Side-chain edits in a nanobody designed against a Streptomyces ArsC/Spx/MgsR family protein

The target is an ArsC/Spx/MgsR family protein from Streptomyces, or possibly one domain of it, and the binder is a nanobody of 112 residues.

Target sequence: MEIWINPACSKCRSALTLLDAEGADYTVRRYLEDVPSEDEIREVLGRLGLEPWDITRTSDALAKETGVRDLPREETDGARARWIAHLAAHPKLIQRPIITAEDGTAVVARSEEAVRDALLRSGGAGRE

Starting nanobody sequence: EVQLVESGGGLVQAGGSLRLSCVASGIDVEESRLAWYRQPPGNERDWVATINPKTANYADSVKGRFTVSRDNAKNTLYLQMNSLEPEDTATYYCWDNDHKIWGQGTLVTVSS

Predicted starting complex, target first:
């Protein structure tokens, strides 16, 4: 289990607190320091089953400053590639935390339910 | 009830081709976010491809060789695998992200 963390984010701290209480084994990716490549973002989007605009913090002041809101939201290779390049250049815009479970699937883990779902898929009892 | 049933696995020589099928019930594949994963023998399950309603996203290791598609009339997701390599040997699974449901898997063995 890998988790993409911004330590300043309360949702990230809540997710780690829950994982620690459950005795989970995980690795931390500090994605603002160890910035994901475009290929890594594309892979995590595939594991999430989401488009890049689904994981973009568009209400952040950086979104306005960098113009990400003006990018096309078409489900085309070209539009997706432009959004992914933008997120790689401005990783603060990536929604967090993101957990990749042991079964290879991922979630944007901003709720207790989402964190528990990732934990379940990482070797918890009752896999479905 | 959502169910996914994979088929089309088998033994194939390196450089060969194979098409996998994932027949769905309880969902419409046309509107669904579905994916293919694979689990090599003795290894973790890993992502292969995801299909959204209009486009697909591929792992770098299969890009250009594998193609995901739908047949909405048969409610079926396909994985066309070309230029197969021994490293493609795995059990292949269909995944429904929205319902968190796995298929049972189909084994692909690529011999050198």
């Amino acid at each position: 289990m890998e988790i993409w963390i911004n330590p300043a984010c309360s949702k990230c701290r809540s997710a780690l607190t829950l994982l620690d209480a459950e005795g989970a084994d995980y690795t931390v990716r500090r994605y603002l320091e160890d910035v994901p490549s475009e290929d890594e973002i594309r892979e995590v989007l595939g594991r999430l089953g989401l488009e890049p605009w689904d994981i973009t913090r568009t209400s952040d002041a950086l979104a306005k400053e960098t113009g990400v809101r003006d990018l096309p939201r078409e489900e085309t290779d070209g539009a997706r590639a432009r959004w992914i390049a933008h997120l790689a250049a401005h990783p603060k815009l990536i929604q967090r935390p993101i957990i990749t479970a042991e079964d290879g699937t991922a979630v944007v883990a901003r709720s207790e339910e989402a964190v528990r779902d990732a934990l379940l898929r990482s070797g918890g009892a009752g896999r479905e | 009830e959502v169910q996914l049933v994979e088929s089309g696995g088998g033994l194939v020589q390196a450089g060969g081709s194979l098409r996998l099928s994932c027949v769905a019930s309880g969902i419409d594949v046309e509107e669904s976010r579905l994916a293919w994963y694979r689990q090599p023998p003795g290894n973790e399950r890993d992502w292969v491809a995801t299909i959204n309603p209009k486009t697909a996203n591929y792992a770098d290791s299969v890009k250009g060789r594998f193609t995901v598609s739908r047949d909405n009339a048969k409610n079926t997701l396909y994985l066309q695998m070309n230029s197969l390599e021994p490293e493609d040997t795995a059990t292949y699974y269909c995944w429904d992200n929205d319902h968190k449901i796995w298929g049972q898997g189909t084994l692909v063995t690529v011999s050198s």

Residues are numbered sequentially along each chain, without an antibody numbering scheme. The site on the target centres on a helix carrying Arg42 to Leu48 and the loop that follows, Gly49 to Glu51. To one side lie Glu75, Thr76 and Arg80, and to the other Asp103 to Thr105, Asp117 and Arg121.

No binding has been measured, and every structure and outcome described here is a computed prediction. Each trial edits the working design, the best sequence so far, and is compared with it. Edited residues always belong to the nanobody, and their contact partners to the target.

Trial 1. Asn97 in CDR3, which hydrogen-bonds to the backbone of target Leu48, is changed to Ile. Predicted binding is essentially unchanged relative to the working design, and the edit is not kept. Ile97 only grazes Leu48 and Gly49, while nanobody Lys100 gains contact with target Asp117 and nanobody Asp46 loses its salt bridge to target Arg47. The hydrogen bond from position 97 appears dispensable.

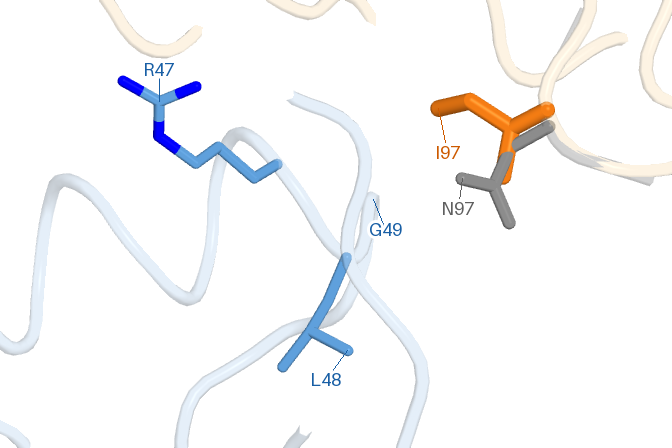
Asn97 to Ile beside target Arg47, Leu48 and Gly49, with the old side chain gray, the new one orange and target residues blue. Here and below, any dashes link polar atoms that lie close in one sampled model; some don't hold up in repeat predictions, and the text doesn't count them.

Trial 2. Two CDR2 edits are combined, Thr50 to Leu and Thr55 to Asn. Thr50 rests on target Gly46 and hydrogen-bonds to its backbone, while Thr55 touches Thr76 and bonds to Arg80. The predicted outcome is a large loss of affinity. Leu50 of the nanobody lies against Gly49 instead, Asn55 bonds to the Glu75 backbone, and nanobody Asn57 and Asn97 lose their backbone bonds. The loop may sit less well, but neither edit can be singled out.

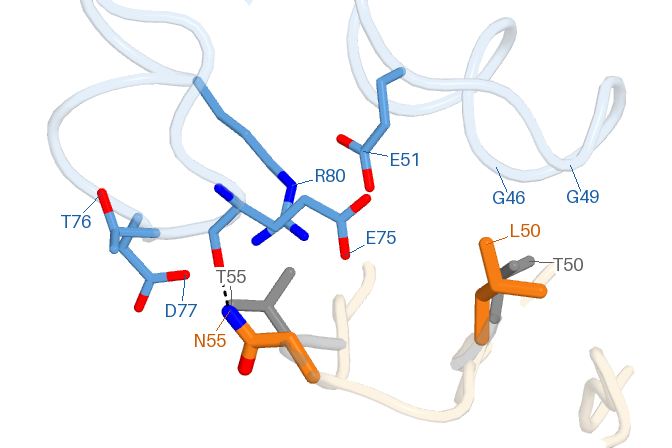
Thr50 to Leu and Thr55 to Asn, with target Gly46, Gly49, Glu75, Thr76 and Arg80.

Trial 3. Thr55, the partner of target Thr76 and Arg80, is changed to Ser. The variant's affinity is estimated to be close to that of the working design, which retains Thr. Ser55 keeps the bond to Arg80, adds one to Glu51 and touches Glu75, suggesting that either small hydroxyl side chain serves here.

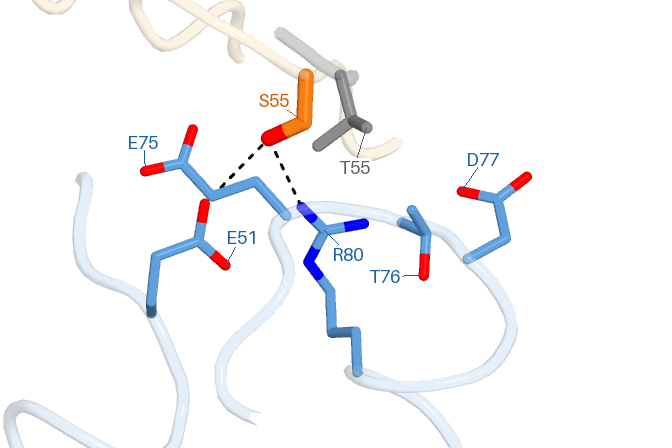
Thr55 to Ser, with target Glu51, Glu75, Thr76 and Arg80.

Trial 4. Asn57 to Leu in CDR2 accompanies Lys100 to Glu in CDR3. Asn57 touches target Arg42 and bonds to its backbone, and Lys100 lies against Arg121. In this variant the modelled interaction is greatly weakened. No reliable binding position emerges. Leu cannot make a side-chain hydrogen bond, and Glu would bring negative charge near target Asp117, so either could be responsible.

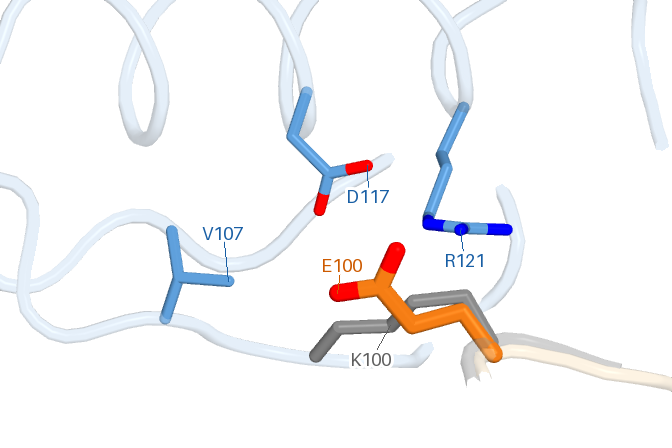
Lys100 to Glu, laid onto the earlier design's pose, with target Val107, Asp117 and Arg121.

Trial 5. Thr50, which sits on target Gly46 and bonds to its backbone, is changed to Ala. The binder bearing this edit is predicted to underperform the working design by a wide margin. Its placement on the target becomes uncertain. Glycine leaves the helix backbone exposed, and Thr probably suits it by supplying both a hydroxyl and a close fit, which Ala cannot.

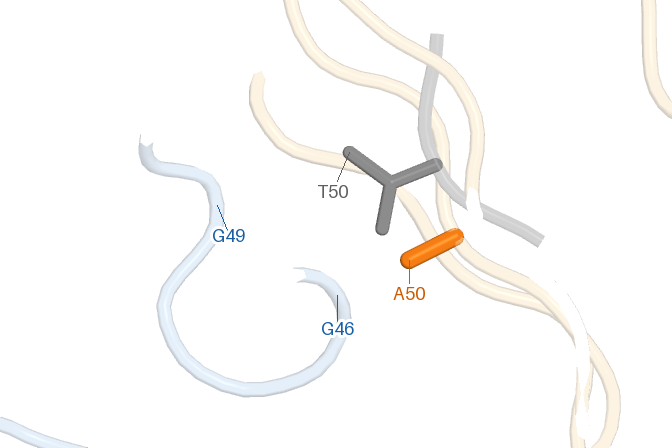
Thr50 to Ala, with target Gly46 and Gly49.

Trial 6. Arg33 in CDR1, which bonds to the backbone of target Gly49 and forms a salt bridge with Asp54, is changed to Leu. Given this edit, the variant is expected to fall far short of the working design in binding. The complex has no well-defined arrangement. Leu offers neither a hydrogen-bond donor nor a positive charge, and losing one or both is the likely cause.

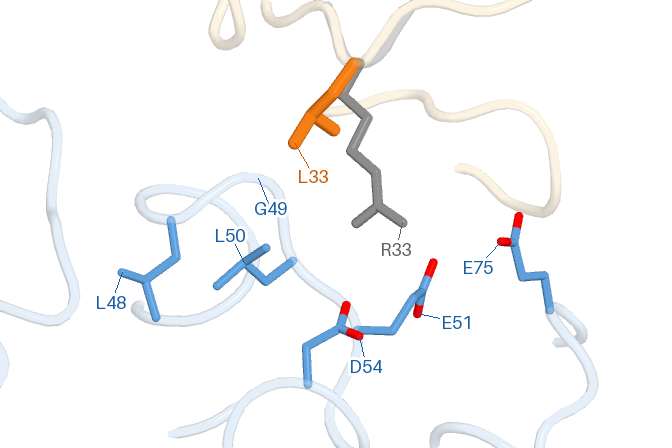
Arg33 to Leu, laid onto the earlier design's pose, with target Gly49, Glu51 and Asp54.

Trial 7. Arg33 to Asn is paired with Asn57 to Asp. The former residue engages target Gly49 and Asp54, the latter Arg42. Predicted binding is much weaker than for the working design. No dependable contacts can be read. Asn33 may be too short to reach Gly49, and Asp57 cannot donate a side-chain hydrogen bond to a backbone carbonyl, but their effects are not separated.

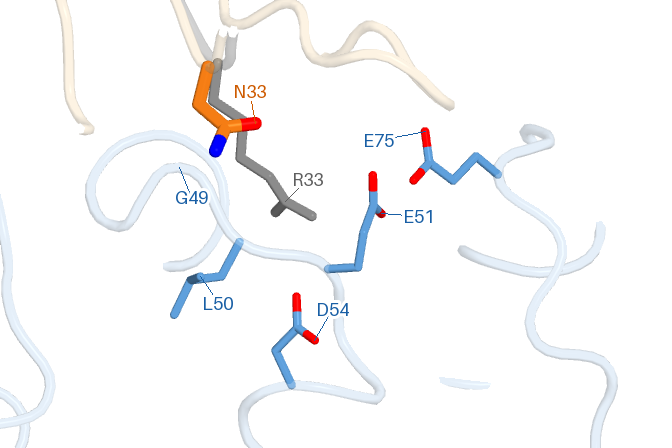
Arg33 to Asn, laid onto the earlier design's pose, with target Gly49, Glu51 and Asp54.

Trial 8. Thr50, hydrogen-bonded to the backbone of target Gly46, is changed to His. The predicted outcome is a loss of affinity. His50 makes only glancing contact with target Leu45, Gly46 and Leu50, and nanobody Asn57 moves from Arg42 to Arg80. Since both a smaller and a larger residue fare worse, this position seems to need the particular size and hydroxyl of Thr.

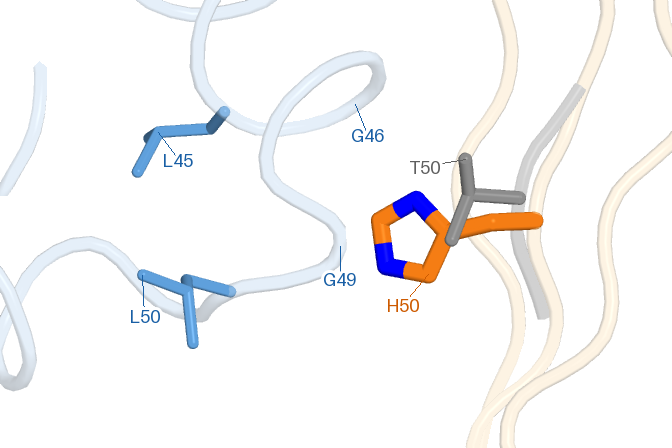
Thr50 to His, with target Leu45, Gly46, Gly49 and Leu50.

Trial 9. Pro53 to Thr in CDR2 is combined with Asn97 to Asp. Pro53 only brushes target Glu75, and Asn97 bonds to the Leu48 backbone. The variant's affinity is estimated to be far lower than that of the working design. It finds no convincing position on the target. A carboxylate may be unwelcome beside the carbonyls at the end of the helix, although the edit at 53 could also contribute.

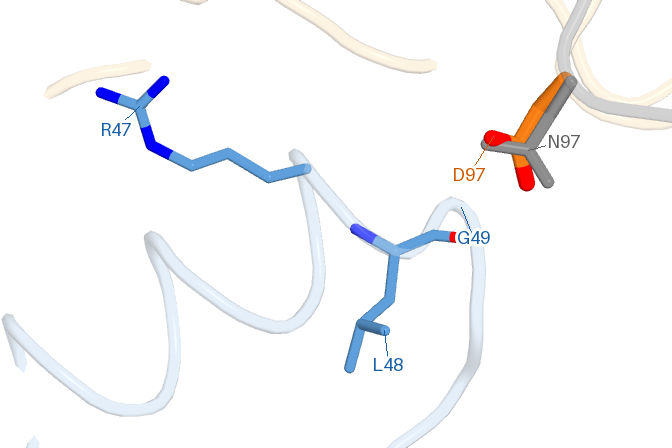
Asn97 to Asp, laid onto the earlier design's pose, with target Arg47, Leu48 and Gly49.

Trial 10. Tyr58 in CDR2, at the fringe of target Arg42, becomes Phe, and Asn97, bonded to the Leu48 backbone, becomes Ile. In this variant the modelled interaction is preserved, and neither edit is adopted. Phe58 remains marginal, Ile97 rests on Gly49, and nanobody Lys100 forms a salt bridge with Asp117. Comparison with trial 1 suggests that the Tyr58 hydroxyl matters little.

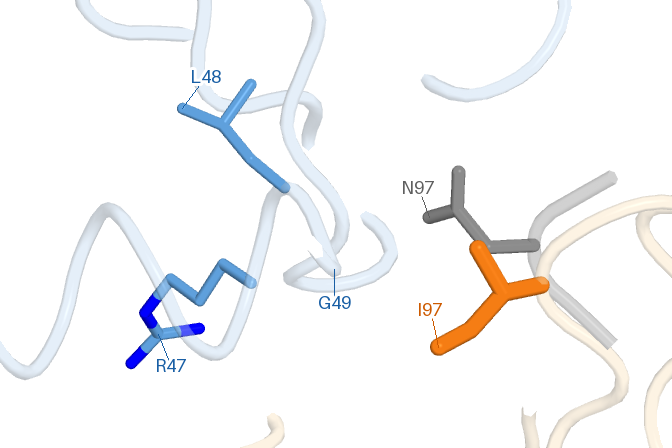
Asn97 to Ile, with target Arg47, Leu48 and Gly49.

Trial 11. Trp95 to Asn and Lys100 to Glu are made together in CDR3. Trp95 lies against target Thr105 and Arg121, and Lys100 also touches Arg121. The binder bearing both edits is predicted to perform far below the working design. Its binding position is unresolved. Removing the broad indole surface and reversing the charge near Asp117 are both plausible causes.

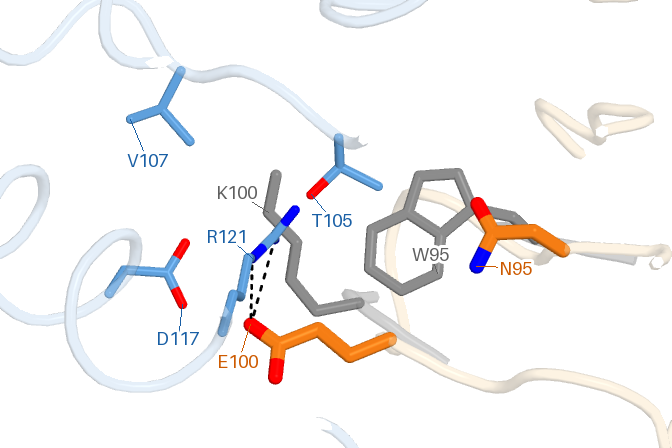
Trp95 to Asn and Lys100 to Glu, with target Thr105, Val107, Asp117 and Arg121.

Trial 12. Asn97, with its bond to the target's Leu48 backbone, is changed to Arg. Given this edit, the variant is expected to bind far less well than the working design. Arg97 nevertheless keeps that bond and adds contact with Gly49, so its own contacts do not explain the result. Nanobody Thr50 loses its close fit to Gly46 and Asn57 its bond to Arg42, hinting that the long, charged side chain disturbs the wider interface.

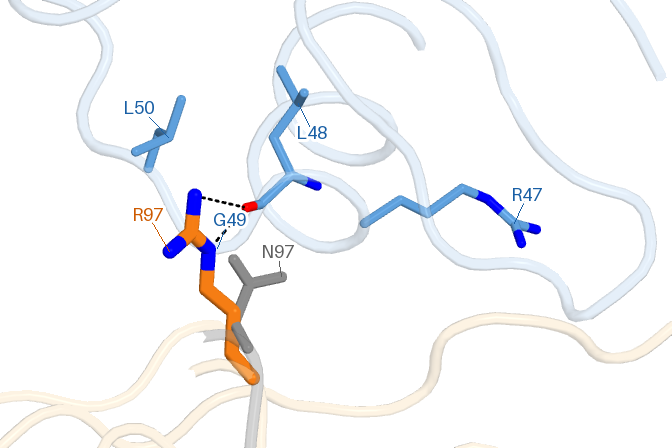
Asn97 to Arg, with target Arg47, Leu48, Gly49 and Leu50.

Trial 13. Pro53 to Gly is combined with Asn57 to Tyr. Pro53 scarcely meets target Glu75, while Asn57 touches Arg42 and bonds to its backbone. Predicted binding improves, and this variant becomes the working design. Gly53 remains peripheral, but Tyr57 lies against target Leu45, Glu51 and Arg80 and hydrogen-bonds to Glu51 and the Leu50 backbone. A ring tipped with a hydroxyl plausibly suits this partly polar hollow, though added flexibility at 53 may share the credit.

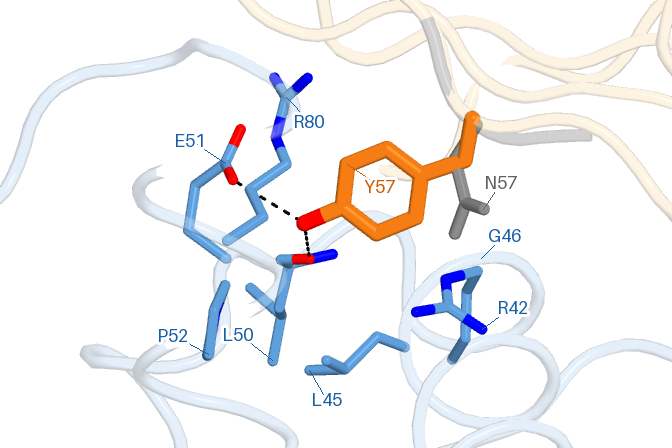
Asn57 to Tyr, with target Arg42, Leu45, Leu50, Glu51 and Arg80.

Trial 14. Thr50 to Ala is paired with Tyr57 to Gly. Thr50 engages target Gly46, and Tyr57 contacts Leu45, Leu50, Glu51 and Arg80. The predicted outcome is a large loss of affinity. No trustworthy complex is obtained. Ala50 alone is heavily penalized in trial 5, so the cost of removing the ring cannot be judged here.

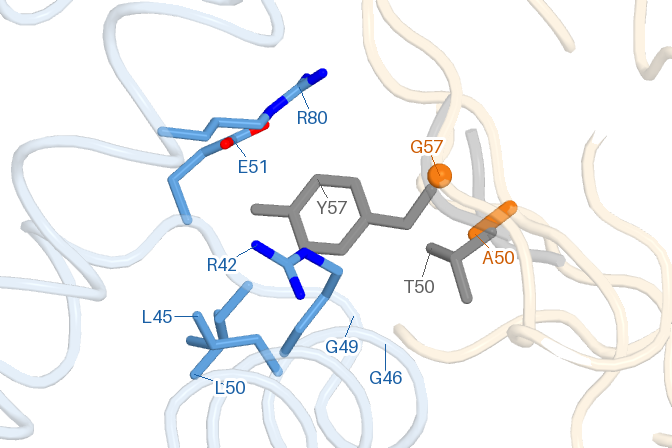
Thr50 to Ala and Tyr57 to Gly, laid onto the earlier design's pose, with target Leu45, Gly46, Glu51 and Arg80.

Trial 15. Asn97, still bonded to the backbone of target Leu48, is changed to Phe. The variant's affinity is estimated to be higher than that of the working design, and the edit is carried forward. Phe97 spreads across Arg47, Leu48 and Gly49, while nanobody Tyr37 gains a bond to the Gly104 backbone and Lys100 a salt bridge to Asp117. That bridge also appears in unimproved variants, so the likelier reason is a flat, neutral ring covering more of this surface than Asn or Ile.

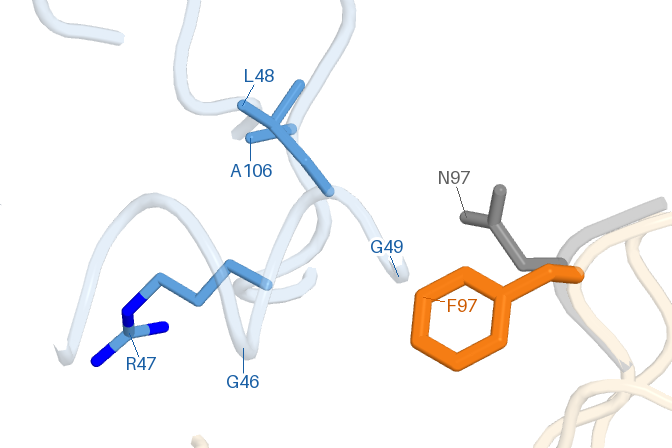
Asn97 to Phe, with target Gly46, Arg47, Leu48 and Gly49.

Trial 16. Arg33 to Ser accompanies Tyr57 to Met. Arg33 bonds to the target's Gly49 backbone, while Tyr57 now bonds to the Leu45 and Leu50 backbones and touches Gly46 and Arg80. In this variant the modelled interaction is severely weakened. The nanobody shifts, neither new residue holds a lasting contact, and its Trp102 loses a bond to Asp103. The lost backbone bonds probably help fix the orientation, though each edit's share is unknown.

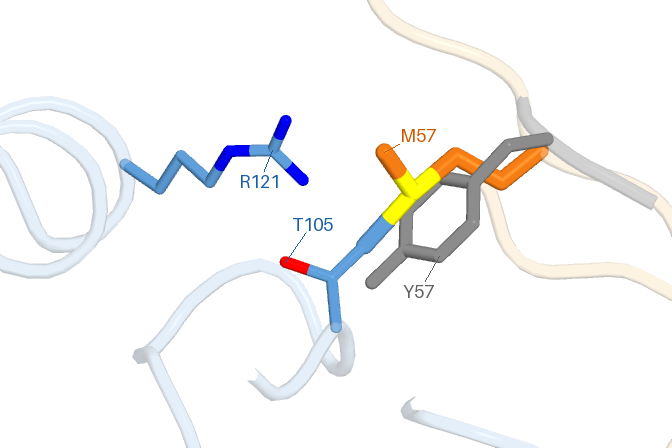
Tyr57 to Met, with the old binder laid onto the new pose and target Thr105 and Arg121 drawn.

Trial 17. Asn52 to Asp and Thr55 to Ile are combined in CDR2. Asn52 bonds to target Glu51, and Thr55 now bonds to Arg80 and the Glu75 backbone. The binder bearing these edits is predicted to underperform the working design substantially. Asp52 places its negative charge beside Glu51, and Ile55 touches Arg80 without hydrogen bonding. Repulsion and the missing hydroxyl may both contribute.

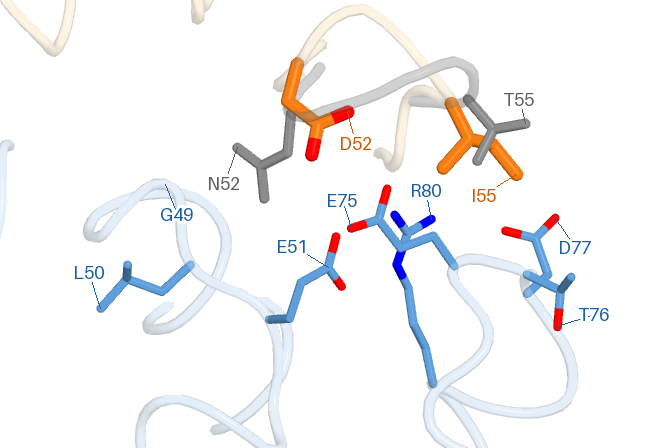
Asn52 to Asp and Thr55 to Ile, with target Glu51, Glu75 and Arg80.

Trial 18. Arg33 to Lys is combined with Gly53 to Thr. Arg33 bonds to the target's Gly49 backbone, and Gly53 bonds through its own backbone to Glu75. Given these edits, the variant is expected to surpass the working design in binding, and it takes its place. Lys33 preserves the Gly49 bond, while Thr53 keeps the backbone bond and adds a side-chain bond and close contact with Glu75. Nanobody Asn52 also gains contact with target Leu50, and Trp47 with Arg42. A better-seated CDR2 may explain the gain, but neither edit is tested alone.

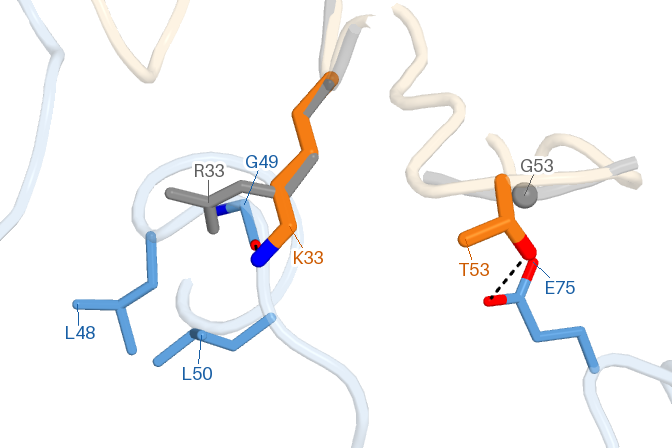
Arg33 to Lys and Gly53 to Thr, with target Leu48, Gly49, Leu50 and Glu75.

The best design overall is that of trial 18, which differs from the start by Arg33 to Lys, Pro53 to Thr, Asn57 to Tyr and Asn97 to Phe. It is predicted to bind far better than the starting nanobody, with a confidently modelled interface.

Final nanobody sequence: EVQLVESGGGLVQAGGSLRLSCVASGIDVEESKLAWYRQPPGNERDWVATINTKTAYYADSVKGRFTVSRDNAKNTLYLQMNSLEPEDTATYYCWDFDHKIWGQGTLVTVSS

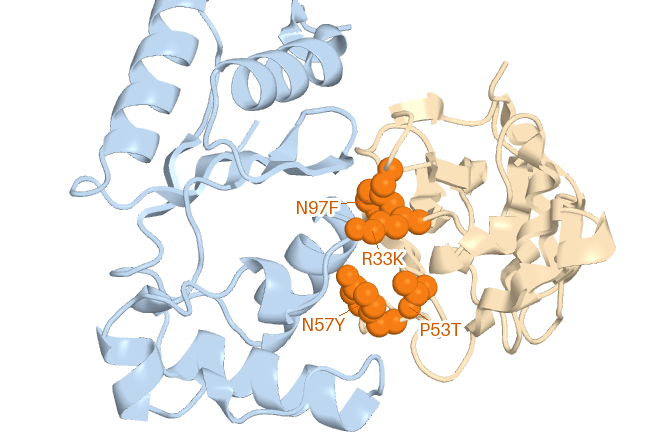
The whole final complex, with the target pale blue, the nanobody pale orange and the side chains that differ from the start as orange spheres.

The predictions favor a binder that hydrogen-bonds to the target's exposed backbone from Leu45 to Leu50 and covers the adjoining surface with aromatic rings. On the nanobody, this means Thr at 50 against Gly46, a long, positive donor at 33 reaching Gly49, Tyr at 57 between Leu45 and Arg80, and Phe at 97 over Arg47 to Gly49. Small, neutral polar residues suit the charged flank, with Asn52 facing Glu51, Thr53 facing Glu75, and Thr or Ser at 55 facing Arg80. Nanobody Trp95 and Lys100 hold the opposite flank near Thr105, Asp117 and Arg121. Framework Tyr37, Trp47 and Trp102 complete the interface but are untested.

The predictions disfavor Ala or His at 50, Leu at 33 and Arg at 97, each tested singly. They also argue against short side chains at 33, removal of Trp95, and acidic residues at 52, 57, 97 or 100, although that evidence comes only from paired edits.